Biochemist: The target is a GNAT family N-acetyltransferase, and the sequence may be just one domain of it. The binder is a nanobody, numbered sequentially along the chain rather than by an antibody scheme.
Target sequence: MGRLIRLDRTGHTTLTEWSATDPEAHETAAAAFRRELDSGMLASAPQADGTAEVVRELPVDAELVVLRRPIAGG
Starting nanobody: QVQLQESGGGLVMTGGSLRLSCAVSGRTDSLFLAAWFRQAPGKEREFVSGMNLILDRTYSADSVKDRFTISRDKTKNTVYLQMNSLKPEDTAVYYCAAGELVSTGVSTDPNDYDYWGQGTQVTVSS
Every structure and outcome we discuss is computed; none of these binders has been made or tested, so any effect on binding is a prediction.

Biochemist: The first design carries D29A + E100D + T104D, one mutation in CDR1 and two in CDR3. What do the old residues touch, and does the combination favour or disfavour binding?

Structural biologist: The starting nanobody has no reliably modelled placement on the target, so I can't assign contacts to Asp29, Glu100 or Thr104. The combination is predicted to disfavour binding, and the parent stays as it was. The new design has no reliable placement either, so contacts can't explain the drop, and nothing separates the three mutations.

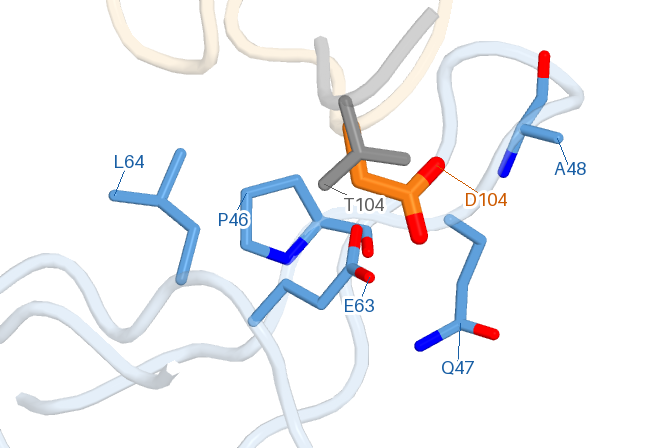
Close-up of T104D, with the old side chain in gray, the new one in orange and the target's Pro46, Gln47, Ala48, Glu63 and Leu64 in blue. Only one of the repeated predictions is pictured each time, with dashes for its possible hydrogen bonds; the discussion ignores those that don't recur across predictions.

Biochemist: Next is S30T + F32L + S103Q: two mutations in CDR1 and one in CDR3, again with no dependable contacts for the old residues. Should I prioritize it when choosing which binders to make?

Structural biologist: There is no particular reason to. Predicted binding is about the same, so the parent is kept. The new side chains have no trustworthy contacts, which leaves open whether each mutation is neutral or whether their effects cancel.

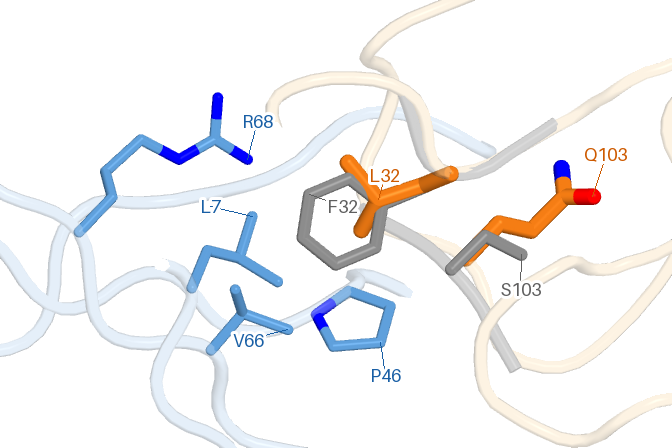
Close-up of F32L and S103Q, with the old binder laid onto the new pose and the target's Leu7, Pro46, Val66 and Arg68 drawn.

Biochemist: Now a single mutation in CDR2, I54L. Ile54 has no assigned contact in the parent. Is it true that this swap would leave binding unaffected?

Structural biologist: No, binding is predicted to rise, and by a large margin. A confident interface now appears: Leu54 makes a hydrogen bond from its backbone to the target's Arg3, and its side chain packs against the target's Ile5 and His12. Leucine and isoleucine are equally greasy and equal in size, so the different branching of the side chain is probably what matters. I54L is carried forward, and this design becomes the parent.

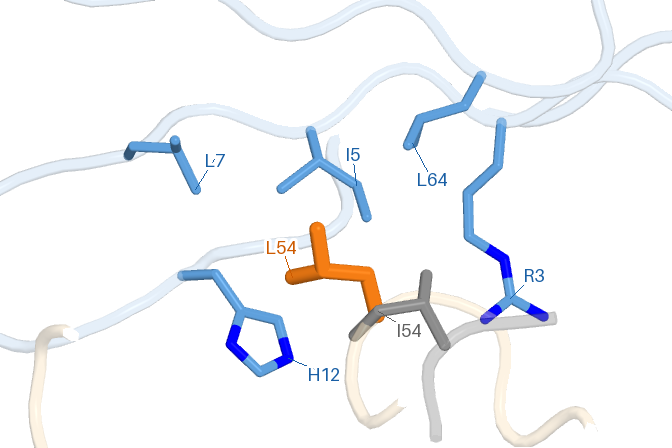
Close-up of I54L with the target's Arg3, Ile5, Leu7, His12 and Leu64.

Biochemist: On that parent, take D29Y + L54W + R57T. Asp29 packs against the target's Arg9, Leu54 has the contacts you just described, and Arg57, also in CDR2, forms a salt bridge with the target's Glu63. Is this design an improvement over the parent?

Structural biologist: No, it is a large step backward in predicted binding, and the parent stays. The modelled interface is lost, so none of the three new residues has a contact I would trust. One likely contributor is that Thr57 has no charge to pair with Glu63, but the three changes can't be told apart.

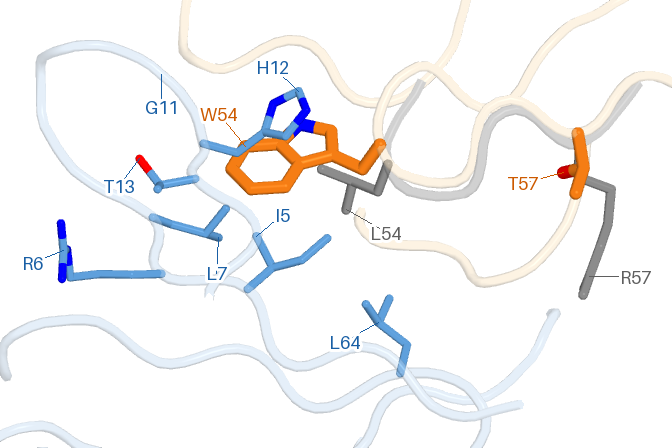
Close-up of L54W and R57T, with the variant laid onto the parent's pose and the target's Ile5, Arg6, Leu7, Gly11, His12, Thr13 and Leu64 drawn.

Biochemist: Then CDR3, with V102L + S103G + G105M. In the parent, Val102 packs on the target's Pro46, Ser103 packs on Ala48, and Gly105 makes only slight contact with Ala48. Can this be regarded as beneficial for engaging the target?

Structural biologist: No, it is predicted to be detrimental, so the parent is retained. The interface survives but rearranges. Leu102 keeps Pro46 and adds the target's Val66, Met105 packs on Ala48, and Gly103 just grazes Pro46 and Leu64. Elsewhere, the binder's Asp29 gains a backbone hydrogen bond to the target's His12, Phe32 reaches His12, and Leu54 reaches Leu64. Against that, Thr104, which isn't mutated, loses its hydrogen bonds to Gln47 and Ala48 and its packing on Gln47. Losing those polar contacts may outweigh the added greasy ones.

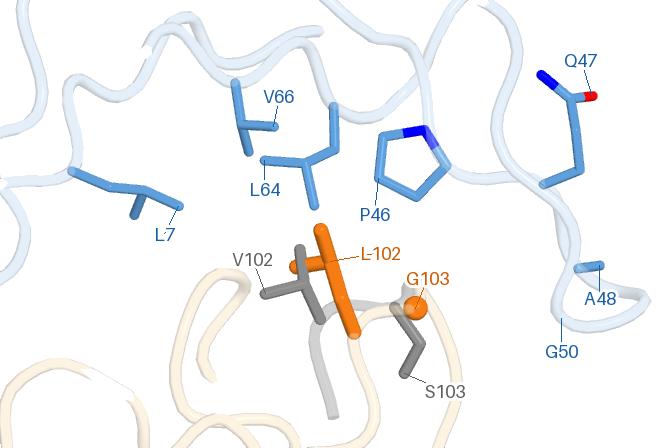
Close-up of V102L and S103G with the target's Leu7, Pro46, Gln47, Ala48, Gly50, Leu64 and Val66.

Biochemist: My supervisor is asking about D29S + L54F + L55S. Asp29 sits on the target's Arg9, Leu54 on Ile5 and His12 with its backbone bond to Arg3, and Leu55 on Arg3 and Leu64. Is this a better binder than the parent?

Structural biologist: No, it is predicted to be a far poorer one, and the parent stands. No confident contacts remain for Ser29, Phe54 or Ser55. Ser55 is small and polar where a greasy leucine had covered Leu64, which may be part of the problem, though the combination hides each mutation's share.

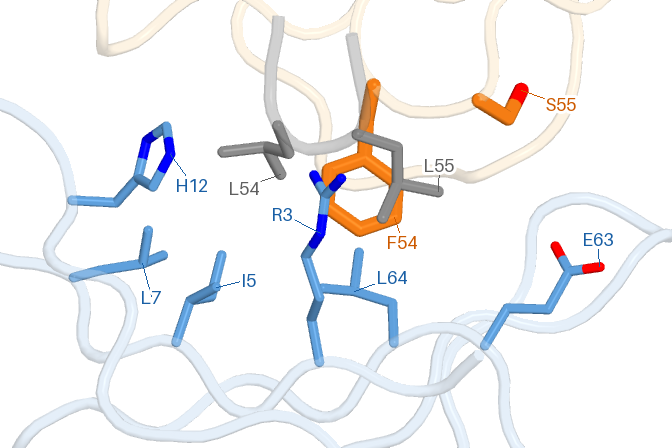
Close-up of L54F and L55S with the target's Arg3, Ile5, Leu7, His12, Glu63 and Leu64.

Biochemist: R57K comes alone. Arg57 holds the salt bridge with the target's Glu63. Does lysine favour or disfavour binding?

Structural biologist: It does neither: predicted binding is about the same, and the parent keeps its arginine. Lys57 also forms the salt bridge with Glu63, and the binder's Leu55 and Thr104 now pack against that glutamate too. The likely reason for the tie is that both side chains are long and positively charged.

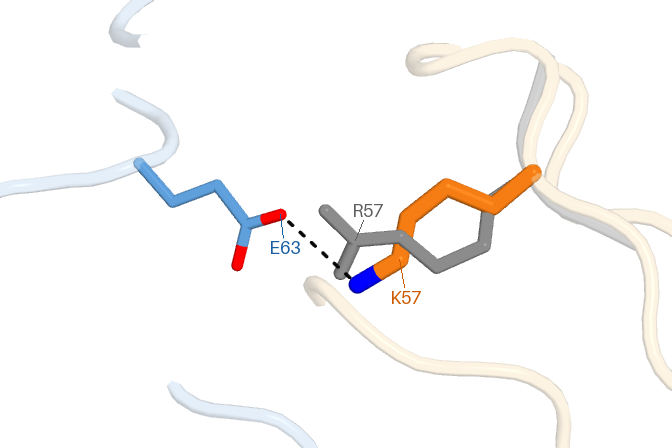
Close-up of R57K with the target's Glu63.

Biochemist: S103A is another single mutation, in CDR3, where Ser103 packs on the target's Ala48. Should I prioritize it?

Structural biologist: No, deprioritize it; predicted binding falls sharply and the parent is unchanged. Ala103 has no dependable contacts because the whole modelled interface is gone. The listed contacts don't really explain this. Alanine lacks serine's hydroxyl, but the parent shows only packing there, not a hydrogen bond.

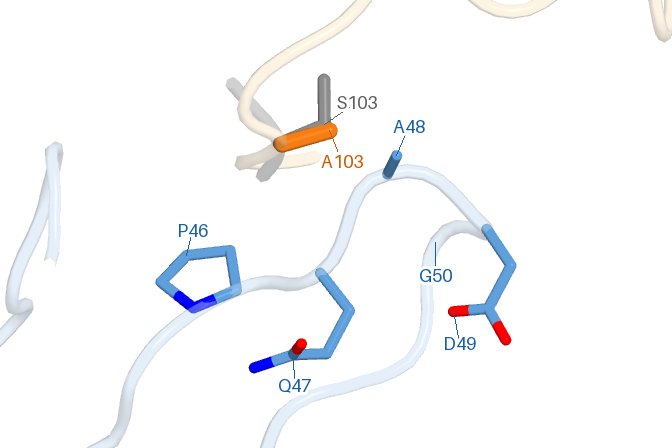
Close-up of S103A with the target's Pro46, Gln47, Ala48, Asp49 and Gly50.

Biochemist: In CDR1, Phe32 packs on the target's Leu7. Is it true that F32M would leave binding unaffected?

Structural biologist: No, binding is predicted to drop by a large margin, so Phe32 stays in the parent. Met32 is left without a confident contact. Methionine is greasy but not aromatic, so the flat ring is probably what this spot needs. F32L looked neutral earlier, but in a combination, and on a parent that had no reliable interface to lose.

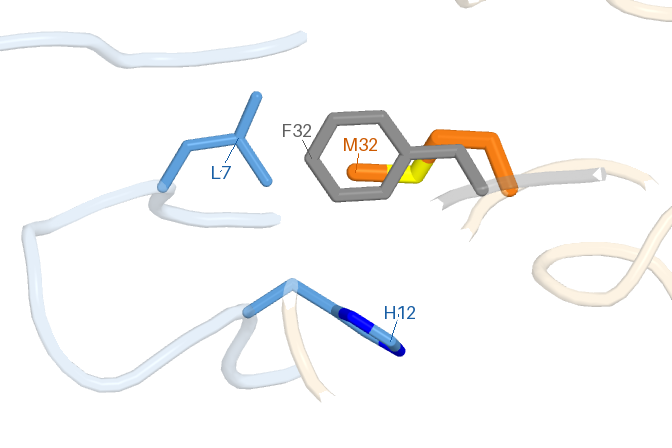
Close-up of F32M with the target's Leu7 and His12.

Biochemist: Consider T104I. Thr104 in CDR3 shares a backbone-to-backbone hydrogen bond with the target's Gln47, packs on Gln47 and Leu64, and uses its side chain to hydrogen-bond the backbone of Ala48. Is this design an improvement over the parent?

Structural biologist: No, it is a big step backward by prediction, and the parent is kept. Ile104 has no trustworthy contacts. Isoleucine can still pack, but it has no hydroxyl for the bond to Ala48, which is the likeliest reason for the fall.

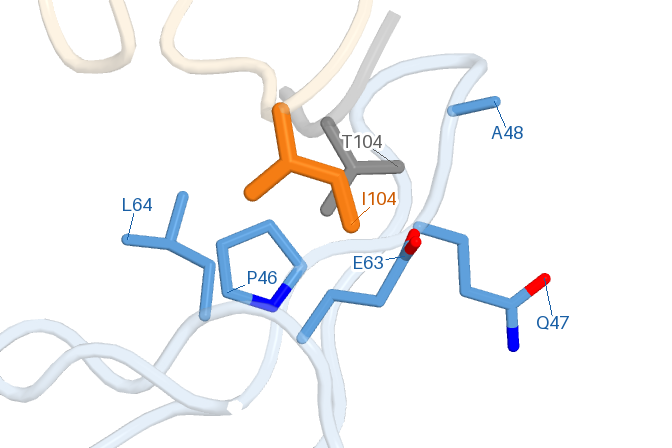
Close-up of T104I, with the variant laid onto the parent's pose and the target's Pro46, Gln47, Ala48, Glu63 and Leu64 drawn.

Biochemist: Now L55F + R57I + V102T. Leu55 packs on the target's Arg3 and Leu64, Arg57 pairs with Glu63, and Val102 packs on Pro46. Can this be regarded as beneficial?

Structural biologist: No, the model expects it to be strongly detrimental, and the parent remains. Phe55, Ile57 and Thr102 all lack confident contacts. Ile57 can't form a salt bridge with Glu63, which plausibly contributes, but the other two mutations may matter as much.

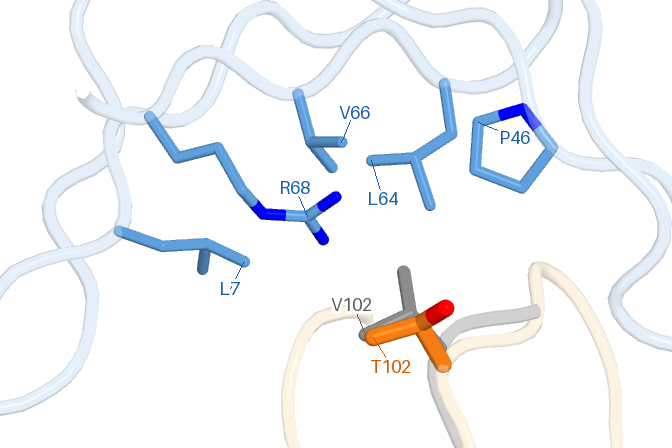
Close-up of V102T, with the variant laid onto the parent's pose and the target's Leu7, Pro46, Leu64, Val66 and Arg68 drawn.

Biochemist: My supervisor wants position 103 checked again, this time as S103I, with Ser103 still packing on the target's Ala48. Is it a better binder than the parent?

Structural biologist: No, it is a much poorer binder by prediction, and Ser103 stays. Ile103 has no reliable contacts. Its extra bulk could be a burden, but the smaller alanine fared just as badly, so size alone isn't the answer. Both lack a hydroxyl, which is a pattern worth noting rather than an explanation.

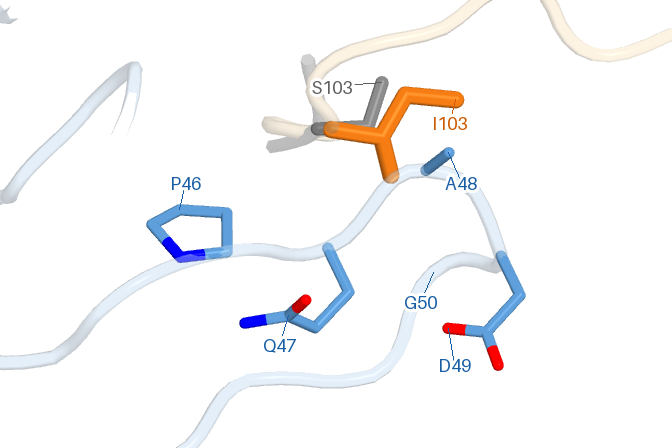
Close-up of S103I with the target's Pro46, Gln47, Ala48, Asp49 and Gly50.

Biochemist: L53P is in CDR2, where Leu53 makes only a glancing contact with the target's His12. Does it favour or disfavour binding?

Structural biologist: It disfavours binding strongly, according to the prediction, so the parent keeps Leu53. Pro53 has no confident contact. So little contact at His12 can't account for such a loss. Proline restricts the backbone, so it may disturb the loop that presents neighbouring Leu54.

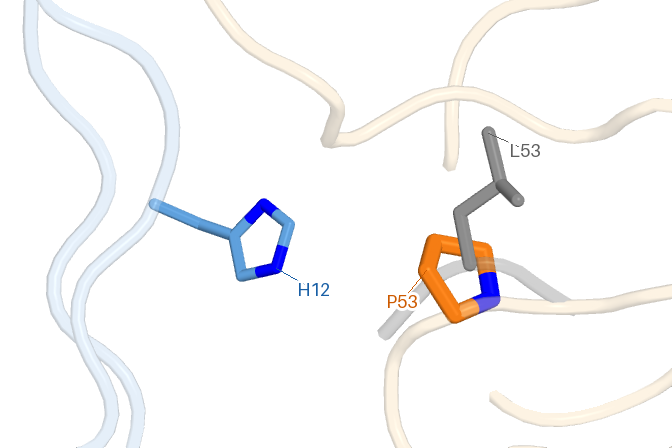
Close-up of L53P, with the variant laid onto the parent's pose and the target's His12 drawn.

Biochemist: What about D29E + L54I + T104A? Asp29 packs on the target's Arg9, Leu54 holds Arg3, Ile5 and His12, and Thr104 bonds to Gln47 and Ala48 and packs on Gln47 and Leu64. Should I prioritize it?

Structural biologist: No, deprioritize it; predicted binding falls by a large margin and the parent is retained. No dependable contacts remain at the three positions. The design undoes I54L and also removes the Thr104 hydroxyl that bonds to Ala48. Either could contribute, and the combination doesn't say which dominates.

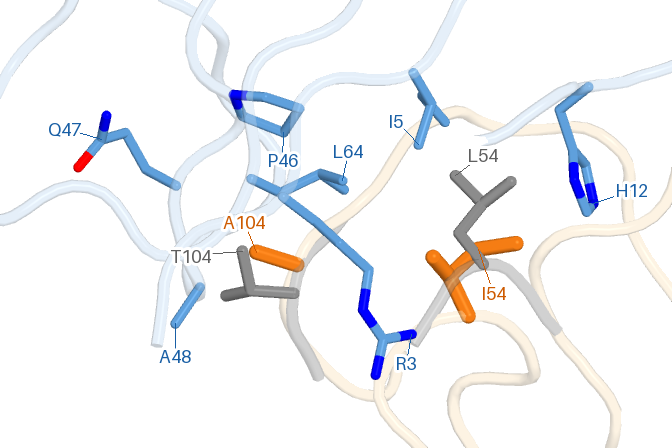
Close-up of L54I and T104A with the target's Arg3, Ile5, His12, Pro46, Gln47, Ala48 and Leu64.

Biochemist: Next, D29T + L53I + L101K. Asp29 packs on the target's Arg9, Leu53 grazes His12, and Leu101 in CDR3 packs on Gly50. Is it true that binding would be unaffected?

Structural biologist: No, binding is predicted to rise, and by a large margin. Thr29 now packs on the target's Thr10 and Gly11, Ile53 still only grazes His12, and the Lys101 side chain hydrogen-bonds to the backbone of Asp49. That polar bond is one leucine couldn't make, so it may help, but the gain belongs to the three mutations together. All three are carried forward in the new parent.

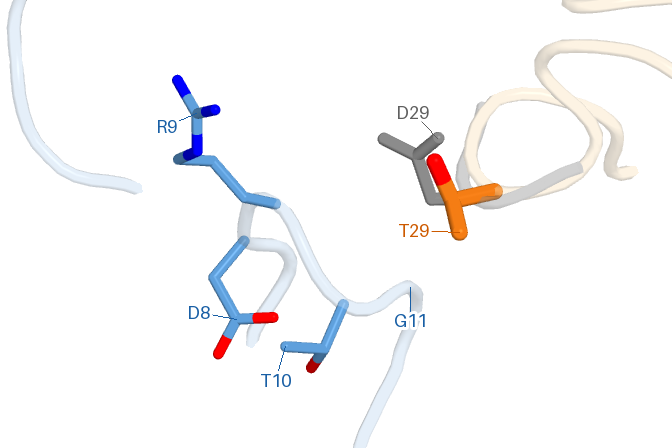
Close-up of D29T with the target's Asp8, Arg9, Thr10 and Gly11.

Biochemist: On this parent, I53N + L54V + T104L. Ile53 grazes the target's His12, while Leu54 and Thr104 keep the contacts they had before. Is the design an improvement?

Structural biologist: No, it is a large step backward in predicted binding, and the parent stands. Asn53, Val54 and Leu104 have no confident contacts. Leu104 lacks the hydroxyl that bonds to Ala48, a probable contributor, though the other two mutations can't be excluded.

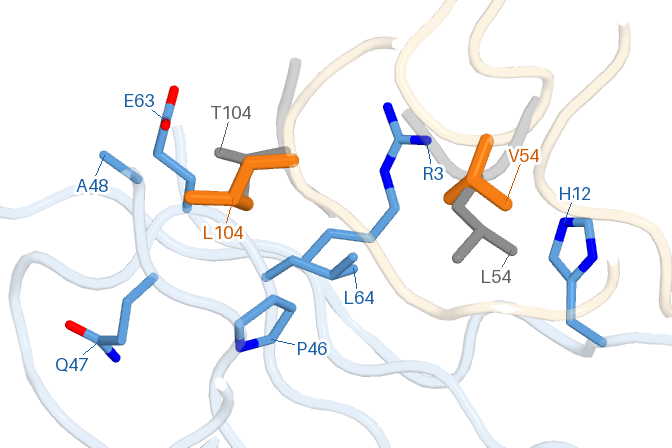
Close-up of T104L and L54V with the target's Arg3, His12, Pro46, Gln47, Ala48, Glu63 and Leu64.

Biochemist: Which design is the overall best, then?

Structural biologist: The one with I54L + D29T + L53I + L101K. It is predicted to bind far better than the starting nanobody, though its modelled interface earns only moderate confidence.
Final nanobody: QVQLQESGGGLVMTGGSLRLSCAVSGRTTSLFLAAWFRQAPGKEREFVSGMNILLDRTYSADSVKDRFTISRDKTKNTVYLQMNSLKPEDTAVYYCAAGEKVSTGVSTDPNDYDYWGQGTQVTVSS

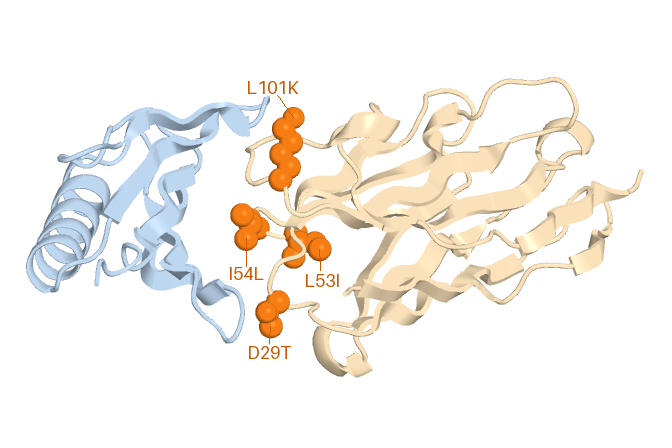
The whole final complex, with the target in pale blue, the binder in pale orange and the side chains that differ from the start shown as orange spheres.

Biochemist: So what does this target want from a binder?

Structural biologist: The predictions favor a mostly greasy contact surface pinned by a few polar bonds. In CDR2, keep Leu54 against the target's Ile5 and His12: changing isoleucine to leucine brought a large gain by itself, while tryptophan, phenylalanine, isoleucine and valine appeared only in combinations that lost. Keep Leu55 on Arg3 and Leu64, since serine and phenylalanine also came in losing combinations. Position 57 wants a positive charge for Glu63, and arginine and lysine serve equally well. Asp56 forms a salt bridge with Arg3 in the final design, but it was never varied.

In CDR3, Thr104 needs both its hydroxyl and its packing. Isoleucine alone was enough to lose the interface, and aspartate, alanine and leucine all sat in losing combinations. Ser103 is best left alone: alanine and isoleucine each failed singly, for reasons the contacts don't settle. Val102 offers a greasy contact to Pro46, though its own importance was never isolated. Lys101, reaching the backbone of Asp49, looks promising, but its share of the gain is unknown.

In CDR1, keep the aromatic Phe32 on Leu7, and favor Thr29 near Thr10 and Gly11, with the same caution as for Lys101. Avoid proline at position 53, where leucine and isoleucine are both tolerated. Above all, avoid trading away the charge at 57 or the hydroxyl at 104 for extra grease.